Biochemist: The target is a bacterial DUF523 domain-containing protein: MKDRIKIGVSACLLGEKVRYDGGHRLNPSLKENLEGFVDWVPVCPEVECGLPVPREPMHLVPGPETPRLVTLVTGVDHTSRILQWAKKKLPELELEKLCGFIFKCRSPSCGVRDVSIESASGTVQTAGAGLFARAFMEHFPSLPVEDEEGLKDPLLRGNFIYRLWSSG

The starting minibinder is: MTEEDRKRIRKMYFDLLDLVEEILRKHGLERFIYQVNEMRKYLEKPNPSFSMVALVAKALAEQVDVILEDEEFRRMYEDILRAIKEAQ

Predicted structure:
Amino acid sequence: MKDRIKIGVSACLLGEKVRYDGGHRLNPSLKENLEGFVDWVPVCPEVECGLPVPREPMHLVPGPETPRLVTLVTGVDHTSRILQWAKKKLPELELEKLCGFIFKCRSPSCGVRDVSIESASGTVQTAGAGLFARAFMEHFPSLPVEDEEGLKDPLLRGNFIYRLWSSG
Amino acid sequence: MTEEDRKRIRKMYFDLLDLVEEILRKHGLERFIYQVNEMRKYLEKPNPSFSMVALVAKALAEQVDVILEDEEFRRMYEDILRAIKEAQ
Repeated sequence: MKDRIKIGVSACLLGEKVRYDGGHRLNPSLKENLEGFVDWVPVCPEVECGLPVPREPMHLVPGPETPRLVTLVTGVDHTSRILQWAKKKLPELELEKLCGFIFKCRSPSCGVRDVSIESASGTVQTAGAGLFARAFMEHFPSLPVEDEEGLKDPLLRGNFIYRLWSSG
Repeated sequence: MTEEDRKRIRKMYFDLLDLVEEILRKHGLERFIYQVNEMRKYLEKPNPSFSMVALVAKALAEQVDVILEDEEFRRMYEDILRAIKEAQ
């Protein structure tokens, strides 16, 4: 019987080349601190919702009900695309029986907190989570979430691990 | 993982947790013993996740330097990790 626990993770943190520029954000401390204990469930909302690699970078802008996910230069709004994908993906993730999720910080899709929102005037403010991270947390309100920056802090890492234990 | 492996690893964990409690009491850190007791209670369940206990024990050691710095703790912890890996 398998003794490893399942944790969702933004795919780029495992070294998958899924970022807009074709790069990754491999995080060695995930490997050093968690790899031996964890069966990772990688997710890249931007690729999985149908966007290519490479692709135009995106950001959040203000919207009437929710921030909008738009391309930086051409202004193409991908909000409906990613939210419709999430609506299908989140039930699929229920079947994985995740104990928690580790998101890529500052991502307009995956950021857990303080993601930047830029208005047309260039005014920047921080607000909440990226579109997928928000949908995930609403769908799984009891699952612990953290980002790779939080996991560098022993107090935040310990809190995340204790919460994994409660959800597992 | 066989039932014999489970019994052996559980005993190794109980021995580790006894050491952790001893370290905590020696240094006046009794406020952390509730976590040790929670891990003992969890290990008494029919099918505990040994990987989960490993993560929780490591998190406690990282919060309480005297545990992490103890050479006997580190040796016993590594022995447990090896036993889990070999039993998989």

All structures and outcomes here are computed predictions rather than measurements.

What does the binder swap p.Gln88Asn do?

Structural biologist: Gln88, the binder's last residue, only grazes target Asp3 and Arg4. Predicted binding is essentially unchanged, so the start remains the working design. Asn88 brushes target Met1, Lys2 and Asp3, probably too lightly to matter.

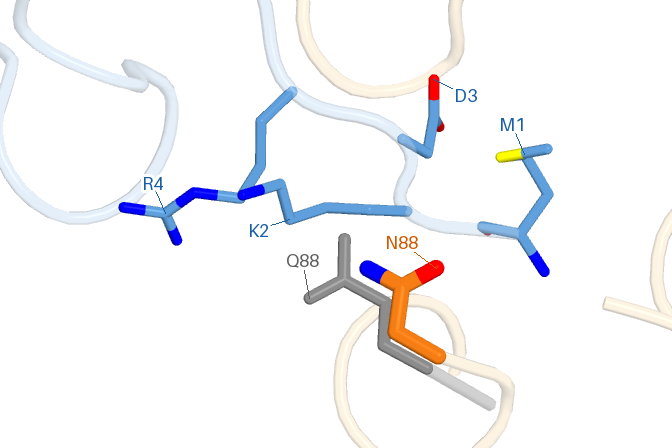
p.Gln88Asn near target Met1, Lys2, Asp3 and Arg4, with the old side chain gray, the new one orange and target residues blue. These views use one predicted model apiece and draw its polar contacts as dashes; the text follows the consensus of the predictions, so the two can differ.

Biochemist: What about p.Gln63Phe, in helix 3?

Structural biologist: Gln63 hydrogen-bonds to target Tyr162. Predicted affinity stays about level, and the swap is dropped. Phe63 rests against target Leu155, perhaps offsetting the bonds to Tyr162 lost from this position and from binder Gln35.

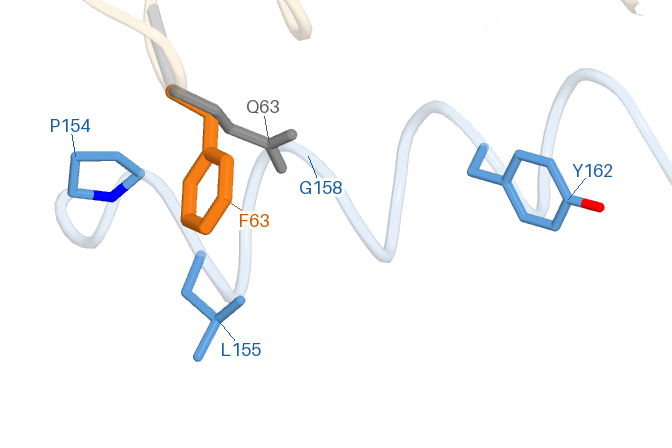
p.Gln63Phe with target Pro154, Leu155, Gly158 and Tyr162.

Biochemist: And reversing a charge with p.Glu38Arg?

Structural biologist: Glu38, in helix 2, lies against target Trp165. The swap brings a predicted gain and enters the working design. Arg38 keeps that contact, while target Tyr162 gains packing from binder Gln63 and loses its hydrogen bond to binder Gln35. A positive side chain may suit tryptophan's electron-rich ring better than a negative one.

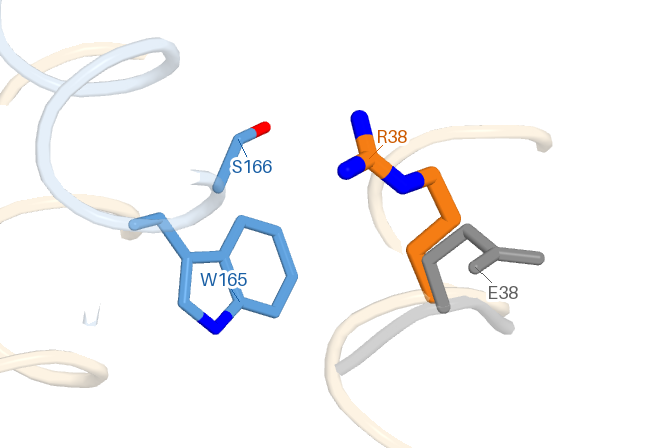
p.Glu38Arg beside target Trp165 and Ser166.

Biochemist: How do p.Tyr42Ile, p.Phe50Arg, p.Ser51Phe and p.Glu62Asp fare together?

Structural biologist: Tyr42 touches target Trp165. Ser51 and the Phe50 backbone hydrogen-bond to target Asp3, Ser51 also nestles against target Phe37, and Glu62 forms a salt bridge with target Arg157. Predicted affinity is far lower, and the variant is discarded. No reliable binding arrangement emerges, so crowding at position 51 or a shorter reach at 62 are only guesses.

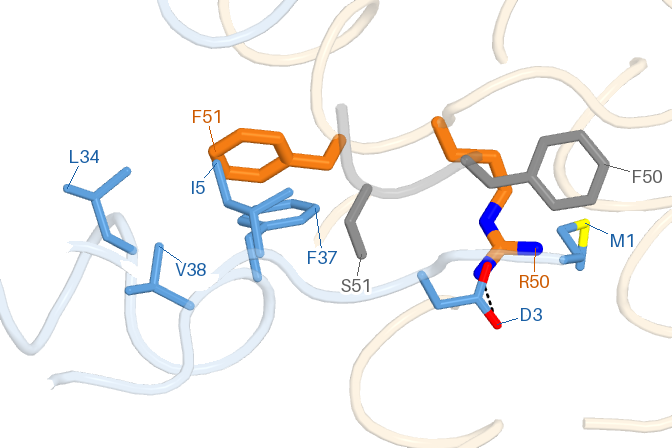
p.Ser51Phe and p.Phe50Arg with target residues including Asp3, Ile5 and Phe37.

Biochemist: What about p.Gln35Tyr, p.Ala57Val, p.Glu69Ser and p.Gln88Asn together?

Structural biologist: Gln35, in helix 2, leans on target Tyr162, and Gln88 skims target Asp3 and Arg4. Ala57 and Glu69, in helices 3 and 4, have no consistent target partner. The modelled interaction gets stronger, and all four swaps carry forward. Tyr35 still meets Tyr162, and Asn88 grazes Asp3. Aromatic packing may help, but no single swap can take the credit.

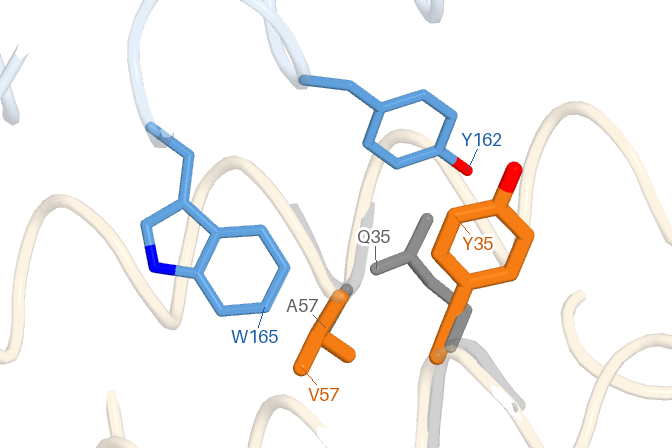
p.Gln35Tyr and p.Ala57Val with target Tyr162 and Trp165.

Biochemist: What happens with p.Tyr42Asp?

Structural biologist: Tyr42 lies against target Trp165 from helix 2. Predicted affinity is higher, so Asp42 stays. It hydrogen-bonds to Trp165, while binder Tyr35 now reaches that tryptophan and binder Leu55 reaches target Ile161. The small carboxylate probably accepts a bond from the indole NH and may let nearby side chains settle closer.

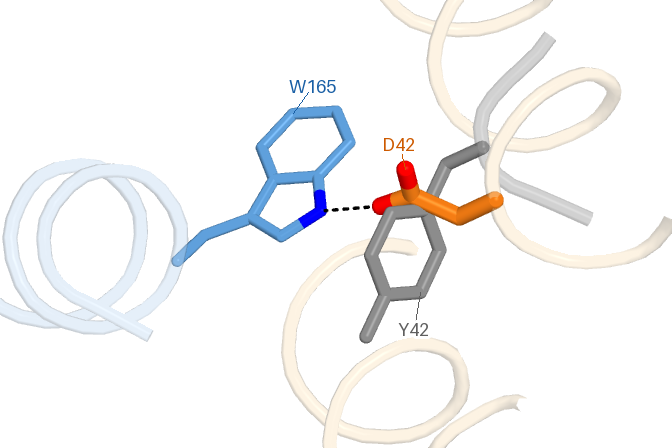
p.Tyr42Asp beside target Trp165.

Biochemist: And p.Glu62Leu?

Structural biologist: Glu62 supplies helix 3's salt bridge to target Arg157. There is a large predicted loss, so glutamate stays. Leu62 hardly reaches Arg157, binder Lys58 loses its hydrogen bond to target Asn33, and binder Ala59 and Gln63 stop packing against target Tyr162. The charge pair seems to anchor this stretch of helix.

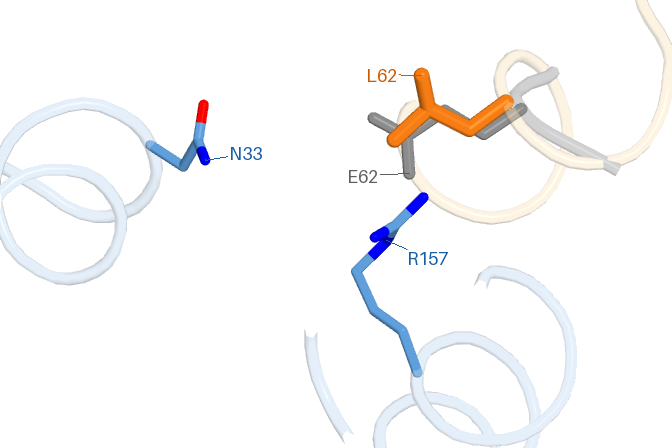
p.Glu62Leu with target Asn33 and Arg157.

Biochemist: What does p.Val56Met do?

Structural biologist: Val56, in helix 3, sits against target Tyr162 and Trp165. The modelled interaction gets much weaker, and the swap is rejected. Met56 adds contact with target Ile161, binder Arg38 bonds to Tyr162, and binder Asp42 presses on Trp165. However, Trp165 loses binder Tyr35, and Tyr162 loses packing from binder Ala59 and its bond to binder Gln63. The longer side chain probably disturbs a snug fit.

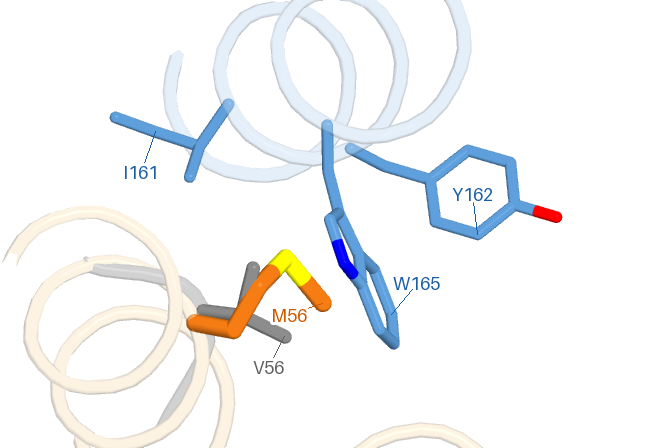
p.Val56Met among target Ile161, Tyr162 and Trp165.

Biochemist: What about the reversion p.Asn88Gln?

Structural biologist: Asn88 is in only glancing contact with target Asp3. Predicted binding is about the same, so the working design keeps asparagine. Gln88 brushes target Arg4 and Gly36, and binder Lys58 loses its bond to target Asn33, which suggests that bond contributes little.

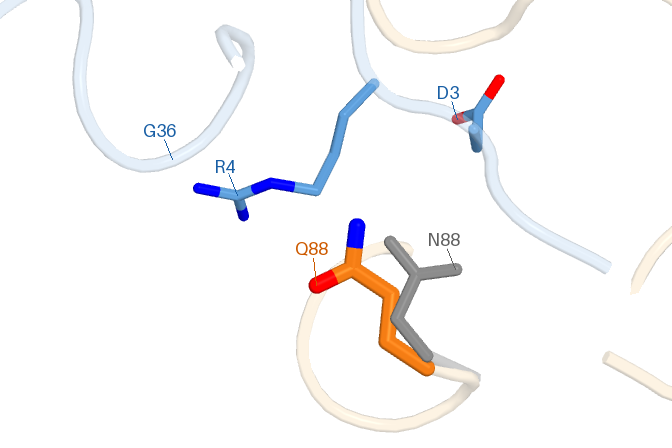
p.Asn88Gln near target Asp3, Arg4 and Gly36.

Biochemist: And p.Met39Pro?

Structural biologist: Met39 is another helix 2 contact for target Trp165. This swap is predicted to impair binding severely and is left behind. Pro39 still touches Trp165, and binder Asp42 gains packing there, but binder Tyr35 loses it, and binder Leu55 parts from target Leu34 and Ile161. Proline lacks the backbone NH that a helix uses, so distortion is a likely cause.

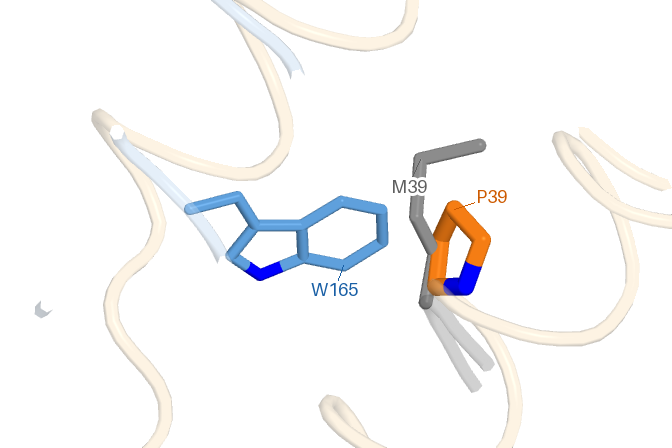
p.Met39Pro beside target Trp165.

Biochemist: How does p.Leu81Val fare?

Structural biologist: Leu81, in helix 5, rests on target Phe37. Predicted binding is improved, making this the working design. Val81 retains the contact, and new hydrogen bonds link the binder's Leu60 backbone to target Tyr162 and binder Asn88 to the target's Asp3 backbone. The smaller side chain may let the binder sit closer.

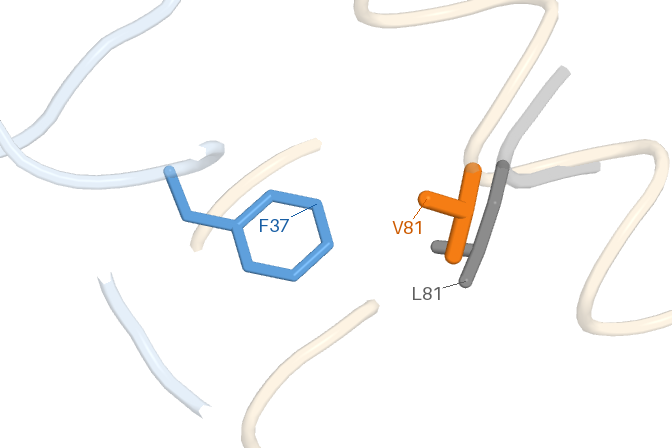
p.Leu81Val beside target Phe37.

Biochemist: What comes of combining p.Ser49Arg, p.Phe50Trp, p.Glu62Tyr and p.Gln63Phe?

Structural biologist: Loop residue Ser49 skims target Asp3 and Ile5, and the Phe50 backbone bonds to Asp3. Glu62 pairs with target Arg157, while Gln63 bonds to and leans on target Tyr162. Predicted binding is sharply reduced, and none of the swaps is kept. The binder's placement is too uncertain to read contacts, though losing the salt bridge plausibly contributes, as with Leu62.

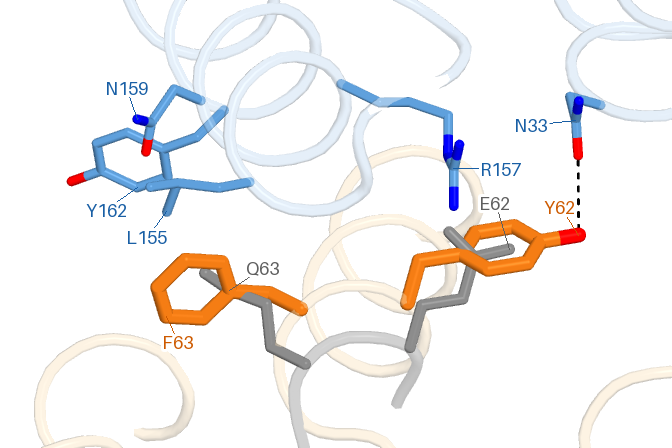
p.Glu62Tyr and p.Gln63Phe with target residues including Leu155, Arg157 and Tyr162.

Biochemist: And p.Asp79Glu?

Structural biologist: Asp79, in helix 5, makes no lasting contact with the target. The modelled interaction holds about steady, and aspartate stays. Glu79 finds no partner either and carries the same charge, which probably explains the result.

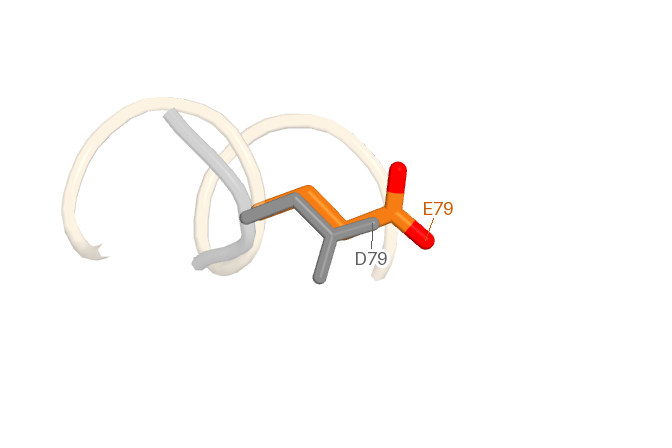
p.Asp79Glu, with no target residue close enough to draw.

Biochemist: What does p.Ala59Gly do?

Structural biologist: Ala59, in helix 3, tucks against target Ile161 and Tyr162. Predicted affinity is much lower, so alanine is retained. Gly59 scarcely meets Ile161, binder Leu55 loses that residue too, and the binder's Leu60 backbone bond to Tyr162 disappears. Removing the methyl group likely leaves a gap and loosens the helix.

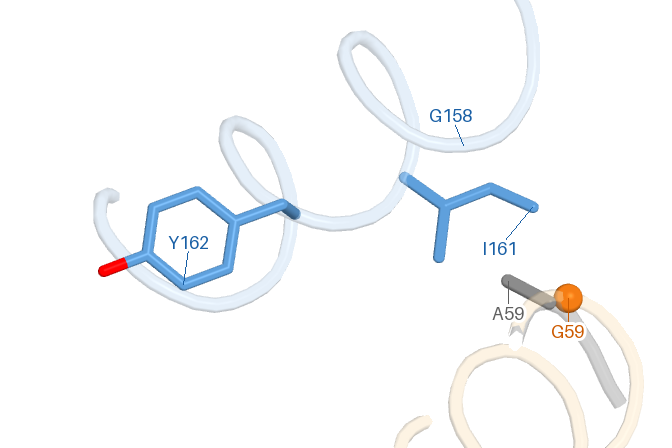
p.Ala59Gly with target Gly158, Ile161 and Tyr162.

Biochemist: How about p.Tyr35Trp, p.Phe50Ser, p.Lys58Arg and p.Asn88Asp together?

Structural biologist: Tyr35 touches target Trp165, the Phe50 backbone bonds to target Asp3, and Lys58 bonds to target Asn33. Asn88 now lies against target Lys2 and Asp3, bonding to the latter's backbone. The variant shows a predicted loss and is set aside. Trp35 contacts target Tyr162 and Trp165, Arg58 keeps the Asn33 bond, Asp88 forms a salt bridge with target Arg4, and Ser50 only grazes Asp3. Losing bonds to Asp3 may outweigh the additions, but the swaps' effects cannot be separated.

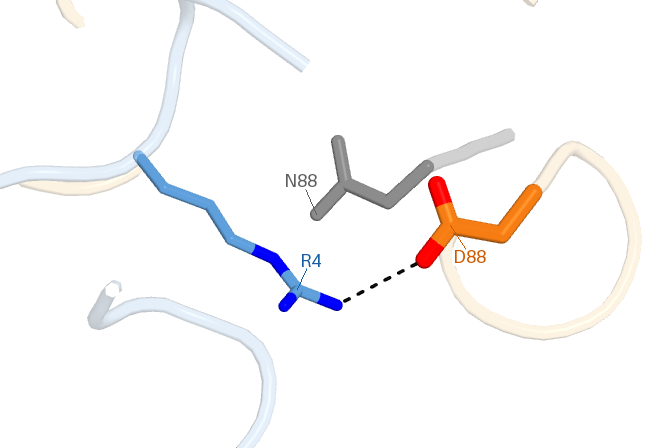
p.Asn88Asp near target Arg4, with the old binder laid onto the new pose.

Biochemist: And p.Met1Phe, p.Ser51Ala, p.Met52Phe and p.Glu62Lys?

Structural biologist: Binder Met1 brushes the target's Met1 and Asp3. Ser51 bonds to Asp3 and touches target Phe37, Met52 fits among target Ile5, Leu164 and Trp165, and Glu62 pairs with target Arg157. The predicted loss is large, so the working design stands. The model cannot place this variant reliably. Lys62 might repel Arg157, and rigid Phe52 might not fit where methionine does, but neither is isolated here.

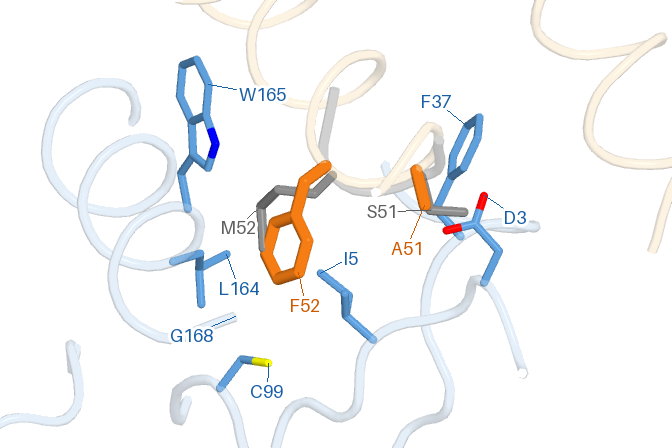
p.Met52Phe and p.Ser51Ala with target residues including Asp3, Ile5, Phe37, Leu164 and Trp165.

Biochemist: What about p.Ile80Val?

Structural biologist: Ile80, in helix 5, has no regular target partner. Predicted affinity is roughly unchanged, and isoleucine stays. Val80 also lacks a partner, so the missing methyl group probably matters little to the interface.

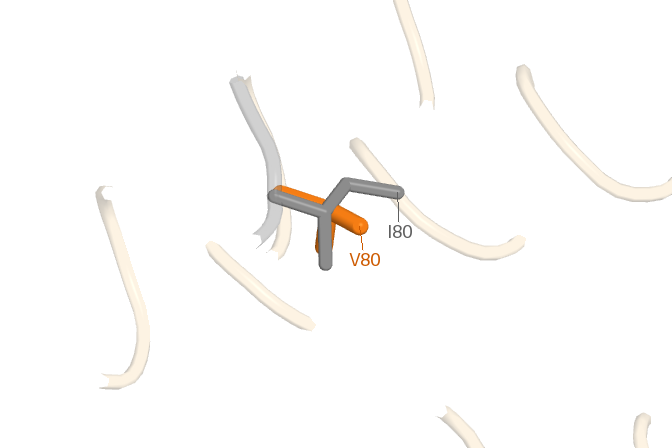
p.Ile80Val, with no target residue near enough to show.

Biochemist: Which design comes out best overall?

Structural biologist: The one carrying p.Gln35Tyr, p.Glu38Arg, p.Tyr42Asp, p.Ala57Val, p.Glu69Ser, p.Leu81Val and p.Gln88Asn. Its predicted affinity is far higher than the starting design's, and its interface is modelled with confidence. Its sequence is: MTEEDRKRIRKMYFDLLDLVEEILRKHGLERFIYYVNRMRKDLEKPNPSFSMVALVVKALAEQVDVILSDEEFRRMYEDIVRAIKEAN

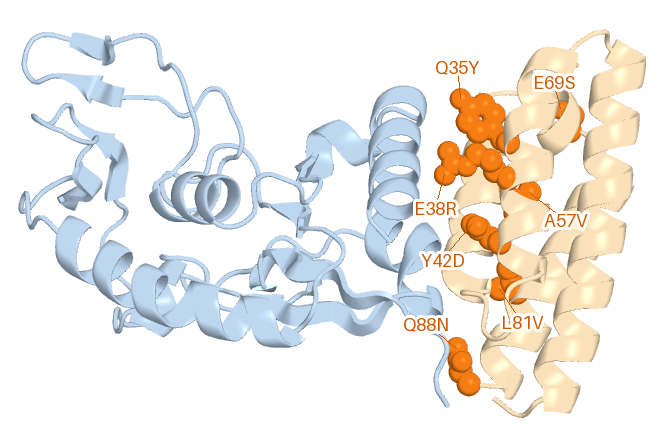
The final complex, with the target pale blue, the binder pale orange and side chains that differ from the start as orange spheres.

Biochemist: So what does this target want from a binder?

Structural biologist: The predictions favor a closely fitted hydrophobic face on helix 3. Binder Met52 meets target Ile5, Leu164 and Trp165, and binder Leu55 meets target Leu34, Phe37 and Ile161. Compact Val56 and Ala59 on the binder fit against target Tyr162. Polar anchors flank this face: binder Ser51 and the Phe50 backbone hold target Asp3, while binder Glu62 supplies a negative charge for target Arg157.

Around target Trp165, the predictions favor a helix 2 with positive Arg38, flexible Met39 and a small hydrogen-bond acceptor, Asp42, possibly helped by aromatic Tyr35. Against target Phe37, they prefer valine to leucine at binder position 81.

They argue against proline at binder position 39, a longer side chain like methionine at 56, glycine at 59 and removing the acid at 62. Conservative swaps at 79 and 80 make little predicted difference.